# Substitutions in a nanobody against a Frigoribacterium immunity protein

The target is immunity protein 51 of a polymorphic toxin system from Frigoribacterium, or possibly one domain of it.

Target sequence: MTTVEATVATIEAEGLDRFRYVIGDGHANEMDALVLTERDGVWTSFFTSERAAVMTTSIRTYENLSDALDDFLHLMRQRAELEVLMTRVRGSNSIAHEE

Starting nanobody: QVQLQESGGGLVQAGGSLRLSCAASGRFVSRGIMGWYRQAPGKEREFVATILGTGSTNYADSVKGRFTISRDNAKNTVYLQMNSLKPEDTAVYYCAATDAYYGGAGYERASSYAYWGQGTQVTVSS

A model of the two together, with the target as the first chain:
Amino acid sequence: MTTVEATVATIEAEGLDRFRYVIGDGHANEMDALVLTERDGVWTSFFTSERAAVMTTSIRTYENLSDALDDFLHLMRQRAELEVLMTRVRGSNSIAHEE
Amino acid sequence: QVQLQESGGGLVQAGGSLRLSCAASGRFVSRGIMGWYRQAPGKEREFVATILGTGSTNYADSVKGRFTISRDNAKNTVYLQMNSLKPEDTAVYYCAATDAYYGGAGYERASSYAYWGQGTQVTVSS
């Protein structure tokens, strides 16, 4: 069974805490963040924009916390994979061409 | 719901020391984040120090080396030891807390904190 504490520990161990994220209530002012929050028993995840607005196309809902946390960690790992990919593309582009 | 109460403020001569305390009551999440902010007259509230759920500490450059944040989880209390005080340290000092987890240095932003104390005045005379 996955808990918030266990998920946060994994995020820290994998260095994923370098990315903006929020797990919890009442603080959705983060820009460019992955957010997981709960209201009335429904767990919801979403990304926020550069203006801290909810990106409505990113909204996911979950029936239970364990599924939400598993997906949250998956999404955080995808951010790290993209970062590595973008670093390699930029490195190749600086040698070969722009962008 | 968490209630925060600061104490330990007062008047002190430049070069002196004070220790602020912030006692949390109600439900407290030890893995959350606690911090200290201050506000001088006519200025915006500024970050002073924070202690993360992991025990890691962070400080504003203006206080690094002079201030130390610490926590006593058994008492649900965070402390700010302030040494080598300067007149520019004069401000109302606020304790802040949140039970949310933040990545990407979100702990430095005041908007990240759900709970705030009423503040304690620190006045440093020259």

The site on the target comprises helical residues between Val4 and Arg18, a short strand from Tyr21 to Ile23, and flanking loops extending to Glu30. Numbering is sequential along each chain, not by an antibody scheme. All structures and binding outcomes here are computed, not measured.

Initially, the binder's CDR3 makes backbone hydrogen bonds from Tyr101 to target Ile23, Gly103 to target Tyr21, and Gly104 to target Asp17 and Phe19. In CDR2, binder Thr54 rests against target Glu12. Each round modifies the running best, and its substitutions carry forward only if the variant ranks higher.

## Round 1: Gly106 to Met

Changing glycine 106 to methionine is predicted to be tolerated, leaving the running best unchanged. Glycine only grazes target Glu30, whereas methionine lies against target Arg20, Val22 and Glu30. Binder Arg31 also gains a salt bridge to target Glu5, yet the added contacts bring no clear advantage.

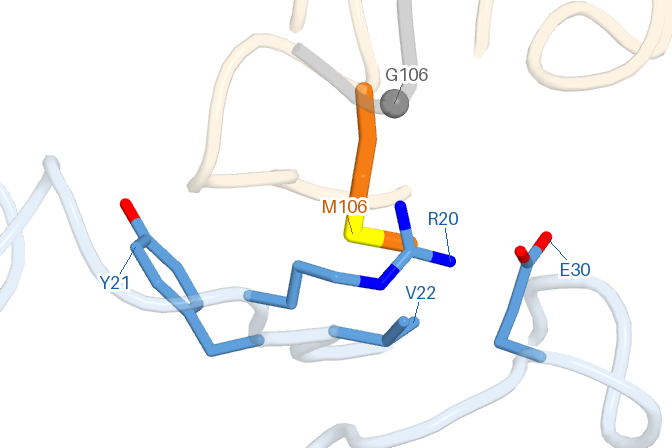
Glycine 106 to methionine, with the old residue gray, the new one orange, and target Arg20, Tyr21, Val22 and Glu30 blue. These views use one predicted model apiece and draw its polar contacts as dashes; some don't hold up in repeat predictions, and the text doesn't count them.

## Round 2: Arg31 to Thr, Ala100 to Ser, Ser112 to Gly

Together, arginine 31 to threonine, alanine 100 to serine and serine 112 to glycine are predicted to weaken binding greatly. The original residues touch the target only lightly, and the variant cannot be placed reliably, so contacts do not explain the loss.

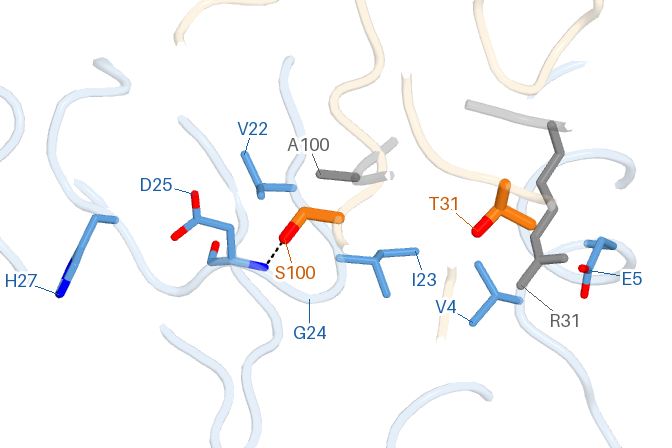
Alanine 100 to serine and arginine 31 to threonine, with target Glu5, Val22, Ile23 and Gly24.

## Round 3: Arg31 to Leu, Tyr101 to Phe, Arg109 to Gly

The variant with arginine 31 to leucine, tyrosine 101 to phenylalanine and arginine 109 to glycine ranks far lower. Its binding geometry is uncertain. Phenylalanine retains the ring that covered target Val4 and Val8, but glycine cannot replace binder Arg109's salt bridge to target Glu30. That loss is a plausible cause, though it is not isolated.

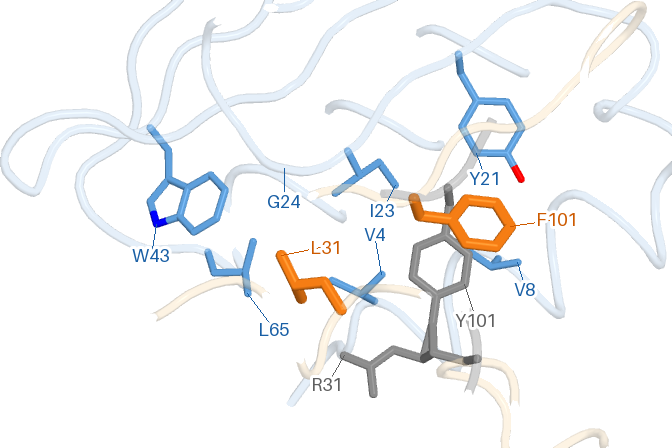
Tyrosine 101 to phenylalanine and arginine 31 to leucine, with target Val4, Val8, Tyr21 and Ile23.

## Round 4: Gly103 to Phe, Ala114 to Tyr

Combining glycine 103 to phenylalanine with alanine 114 to tyrosine is predicted to be very damaging. No dependable complex emerges. Binder Gly103 normally bonds to the backbone of target Tyr21, while binder Ala114 brushes target His27. Either position may lack room for a ring.

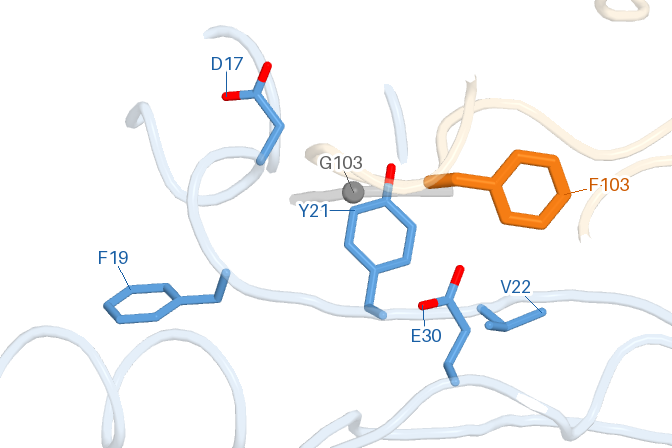
Glycine 103 to phenylalanine, overlaid on the earlier pose, with target Asp17, Phe19 and Tyr21.

## Round 5: Ala100 to Trp, Tyr101 to Met

With alanine 100 to tryptophan and tyrosine 101 to methionine, the nanobody is expected to be a much weaker binder. Its placement is unresolved. Tryptophan may crowd target Val22 to Gly24, which alanine just reaches, or methionine may cover target Val4 and Val8 less well than a flat ring.

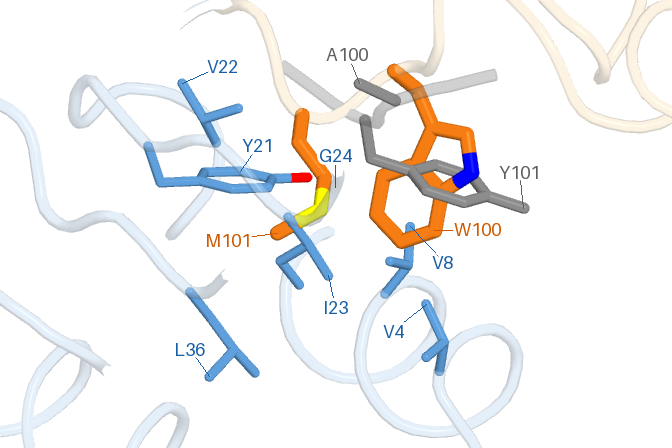
Alanine 100 to tryptophan and tyrosine 101 to methionine, overlaid on the earlier pose, with target Val4, Val8 and Tyr21 to Gly24.

## Round 6: Arg31 to Thr, Leu52 to Ile, Thr54 to Ser

The predicted effect of arginine 31 to threonine, leucine 52 to isoleucine and threonine 54 to serine is neutral, so none is kept. Binder Thr31 packs and hydrogen-bonds with target Glu5, which arginine scarcely met. At target Glu12, binder Ile52 gains a glancing contact and Ser54 trades packing for a hydrogen bond. Gains and losses may cancel.

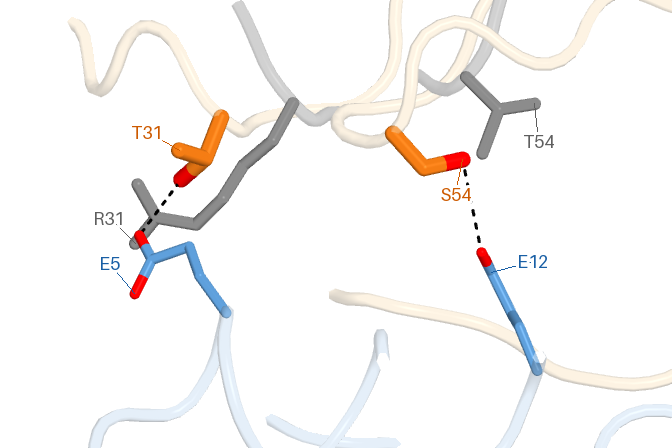
Threonine 54 to serine and arginine 31 to threonine, with target Glu5 and Glu12.

## Round 7: Arg31 to His, Tyr102 to Phe, Gly103 to Leu

Arginine 31 to histidine, tyrosine 102 to phenylalanine and glycine 103 to leucine together rank far lower. There is no trustworthy pose to inspect. Binder Tyr102, which lay against target Val22 and Glu30, loses its hydroxyl. As in round 4, bulk at binder position 103 could obstruct backbone pairing, but neither round tests this alone.

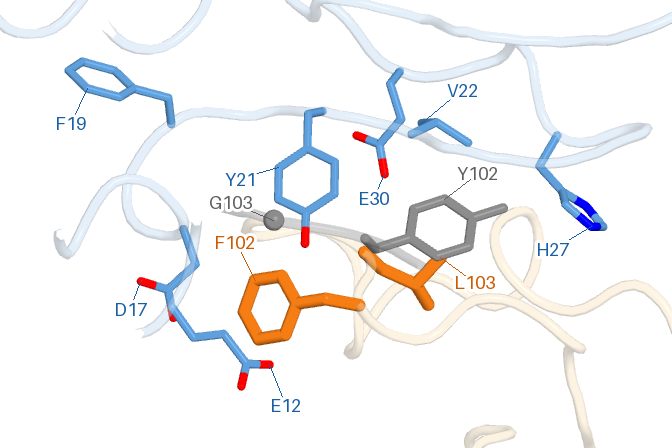
Tyrosine 102 to phenylalanine and glycine 103 to leucine, overlaid on the earlier pose, with target Tyr21, Val22, His27 and Glu30.

## Round 8: Gly106 to Tyr

Changing glycine 106 to tyrosine is predicted to weaken binding. Glycine sat at the edge of target Glu30, and tyrosine's contacts cannot be assigned confidently. Since methionine is tolerated here, the difficulty may be fitting a rigid ring where a flexible chain can adapt.

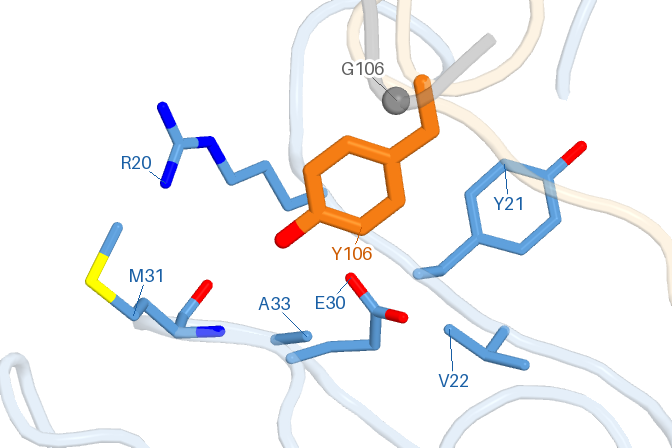
Glycine 106 to tyrosine, with target Arg20, Val22 and Glu30.

## Round 9: Arg31 to Thr, Asn58 to Tyr, Ser112 to Asn

Together, arginine 31 to threonine, asparagine 58 to tyrosine and serine 112 to asparagine are predicted to strengthen binding greatly. This becomes the running best.

Binder Thr31 settles against target Glu5, and binder Tyr58 lightly reaches target Glu12 and Asp17, where asparagine had no steady contact. Binder Asn112 hydrogen-bonds to target Glu30, which the shorter serine only skimmed. Neutral hydrogen-bond donors plausibly suit these acidic residues, but no single substitution can take the credit.

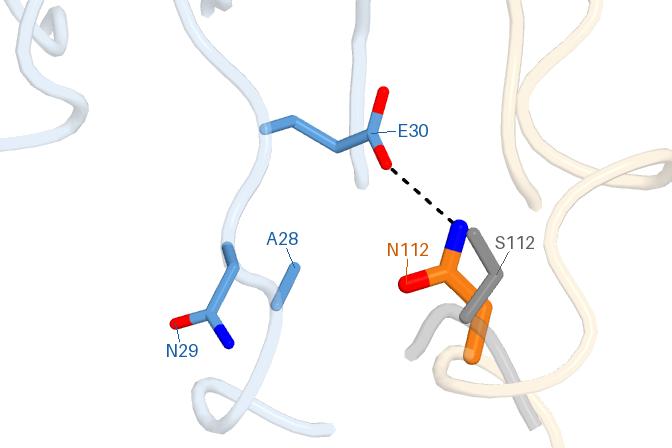
Serine 112 to asparagine, with target Ala28, Asn29 and Glu30.

## Round 10: Leu52 to Ile, Gly104 to Asn

Pairing leucine 52 to isoleucine with glycine 104 to asparagine is predicted to be advantageous, and both carry forward. Binder Ile52, like leucine, only brushes target Val8 and Glu12. Binder Asn104 keeps the backbone bond to target Asp17 and loses that to Phe19, but lies along target Arg18, Phe19 and Arg20. Binder Tyr102 gains a backbone hydrogen bond to target Tyr21. The visible changes center on CDR3, though either substitution could be responsible.

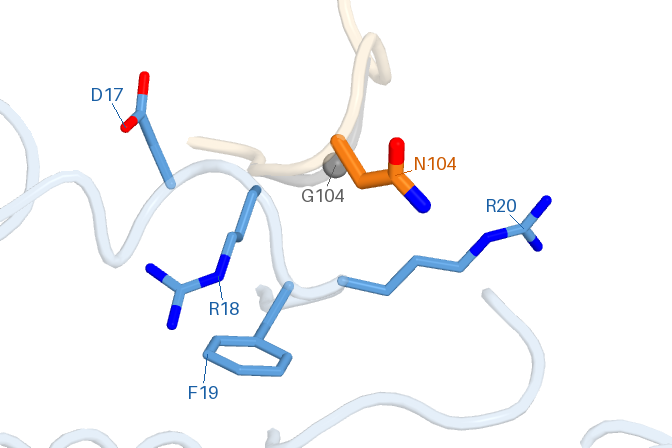
Glycine 104 to asparagine, with target Asp17, Arg18, Phe19 and Arg20.

## Round 11: Tyr113 to Ser

For tyrosine 113 to serine, the predicted effect is strongly negative. Binder Tyr113 has no persistent target contact, yet without it the nanobody finds no reliable placement. Its ring may support the shape of CDR3 from within.

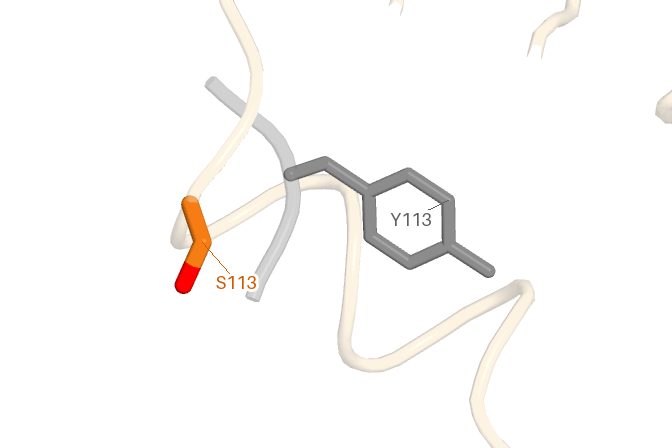
Tyrosine 113 to serine, with no target residue near enough to draw.

## Round 12: Ser30 to Asp

Changing serine 30 to aspartate leaves the ranking about level and is not kept. A faint contact with target Glu5 disappears, and binder Asp99 ends up near the similarly charged target Asp25. Binder position 30 appears peripheral.

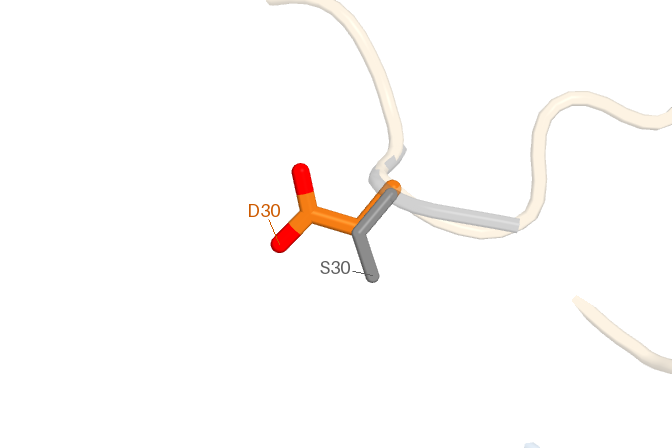
Serine 30 to aspartate, with no target residue close enough to show.

## Round 13: Ile52 to Arg

With isoleucine 52 to arginine, the design is expected to be a much weaker binder. Where isoleucine made only light contact, arginine forms salt bridges to target Glu12 and Asp17. However, binder Tyr58 loses a hydrogen bond it has by now formed with target Glu12, and binder Asn104 shifts its packing from target Arg18 and Phe19 to Asp17. The long, charged side chain seems to displace more than it contributes.

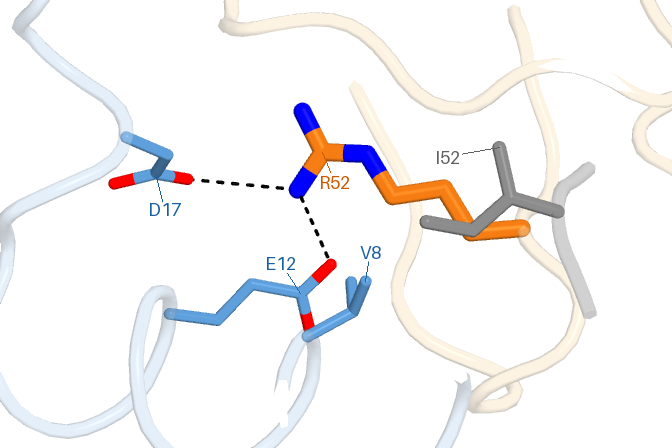
Isoleucine 52 to arginine, with target Val8, Glu12 and Asp17.

## Round 14: Thr54 to Asn

The threonine 54 to asparagine variant ranks lower. Both residues hydrogen-bond to target Glu12, but only threonine also fits against target Glu5, Val8 and Ala9. A compact side chain probably suits this helix face, consistent with serine being tolerated within round 6.

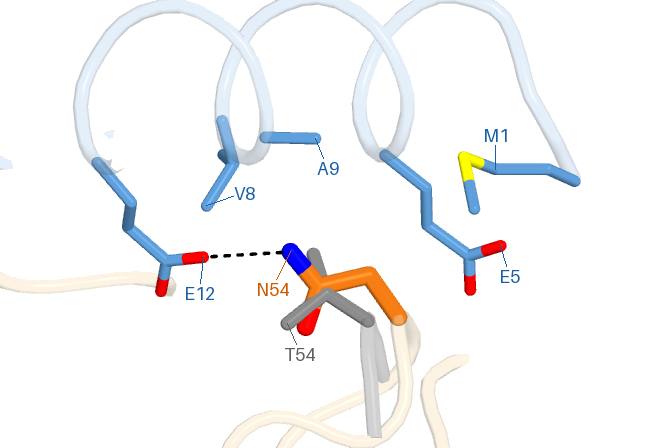
Threonine 54 to asparagine, with target Glu5, Val8, Ala9 and Glu12.

## Round 15: Asn104 to Gly, Asn112 to Ser

Reverting asparagine 104 to glycine and asparagine 112 to serine is predicted to be tolerated, and the running best keeps both asparagines. Binder Gly104 gives up side-chain packing but recovers the backbone bond to target Phe19, while binder Ser112 lacks the bond to target Glu30. The asparagines thus look dispensable as a pair, suggesting that the earlier gains owe more to binder positions 31, 52 or 58.

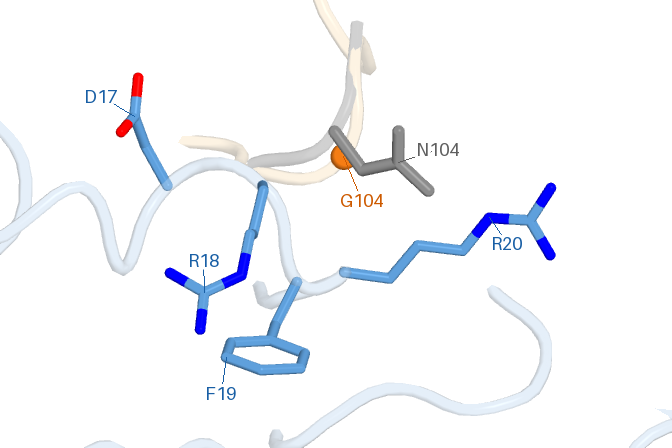
Asparagine 104 to glycine, with target Asp17, Arg18, Phe19 and Arg20.

## Round 16: Ile33 to Val

For isoleucine 33 to valine, the predicted effect is positive, and the substitution is kept. Neither residue steadily contacts the target, but binder Thr54 gains packing against target Glu12. Trimming one carbon may let the neighboring CDR2 settle differently.

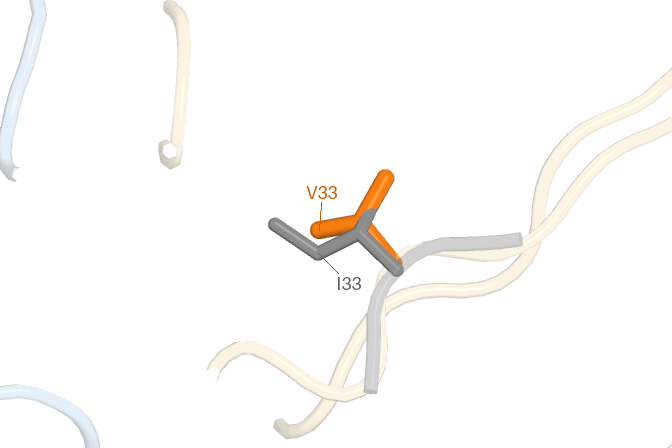
Isoleucine 33 to valine, with no target residue within drawing range.

## What the target wants from a binder

The overall best design, from round 16, carries Thr31, Val33, Ile52, Tyr58, Asn104 and Asn112. It ranks far above the start, with a confidently predicted interface.

Final nanobody: QVQLQESGGGLVQAGGSLRLSCAASGRFVSTGVMGWYRQAPGKEREFVATIIGTGSTYYADSVKGRFTISRDNAKNTVYLQMNSLKPEDTAVYYCAATDAYYGNAGYERASNYAYWGQGTQVTVSS

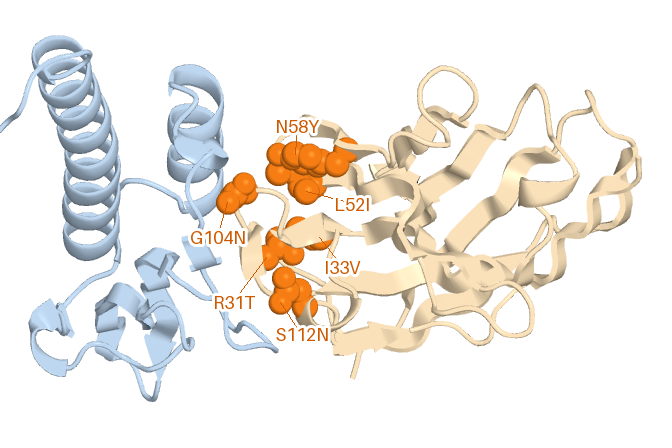
The whole final complex, with the target pale blue, the binder pale orange and side chains differing from the start as orange spheres.

The predictions favor a CDR3 whose backbone pairs with the target strand and its flanking residues, through binder positions 99, 101, 103 and 104. Along it, binder Tyr101 covers target Val4 and Val8, binder Tyr102 lies on target Val22 and Glu30, and binder Arg109 supplies a positive partner for that glutamate. Small residues appear safest at binder positions 100, 103 and 114, although that evidence comes from combined substitutions. Position 104 accepts glycine or asparagine, and 112 serine or asparagine.

At the helix, the predictions favor neutral hydroxyls around target Glu12, supplied by binder Thr54, Ser56 and Tyr58. The best design supports them with a branched hydrophobic residue at 52 and valine at 33, alongside threonine at 31.

On the binder, they argue against arginine at 52 despite its salt bridges, asparagine at 54, tyrosine at 106, and shrinking Tyr113 to serine, even though that ring makes no steady contact with the target.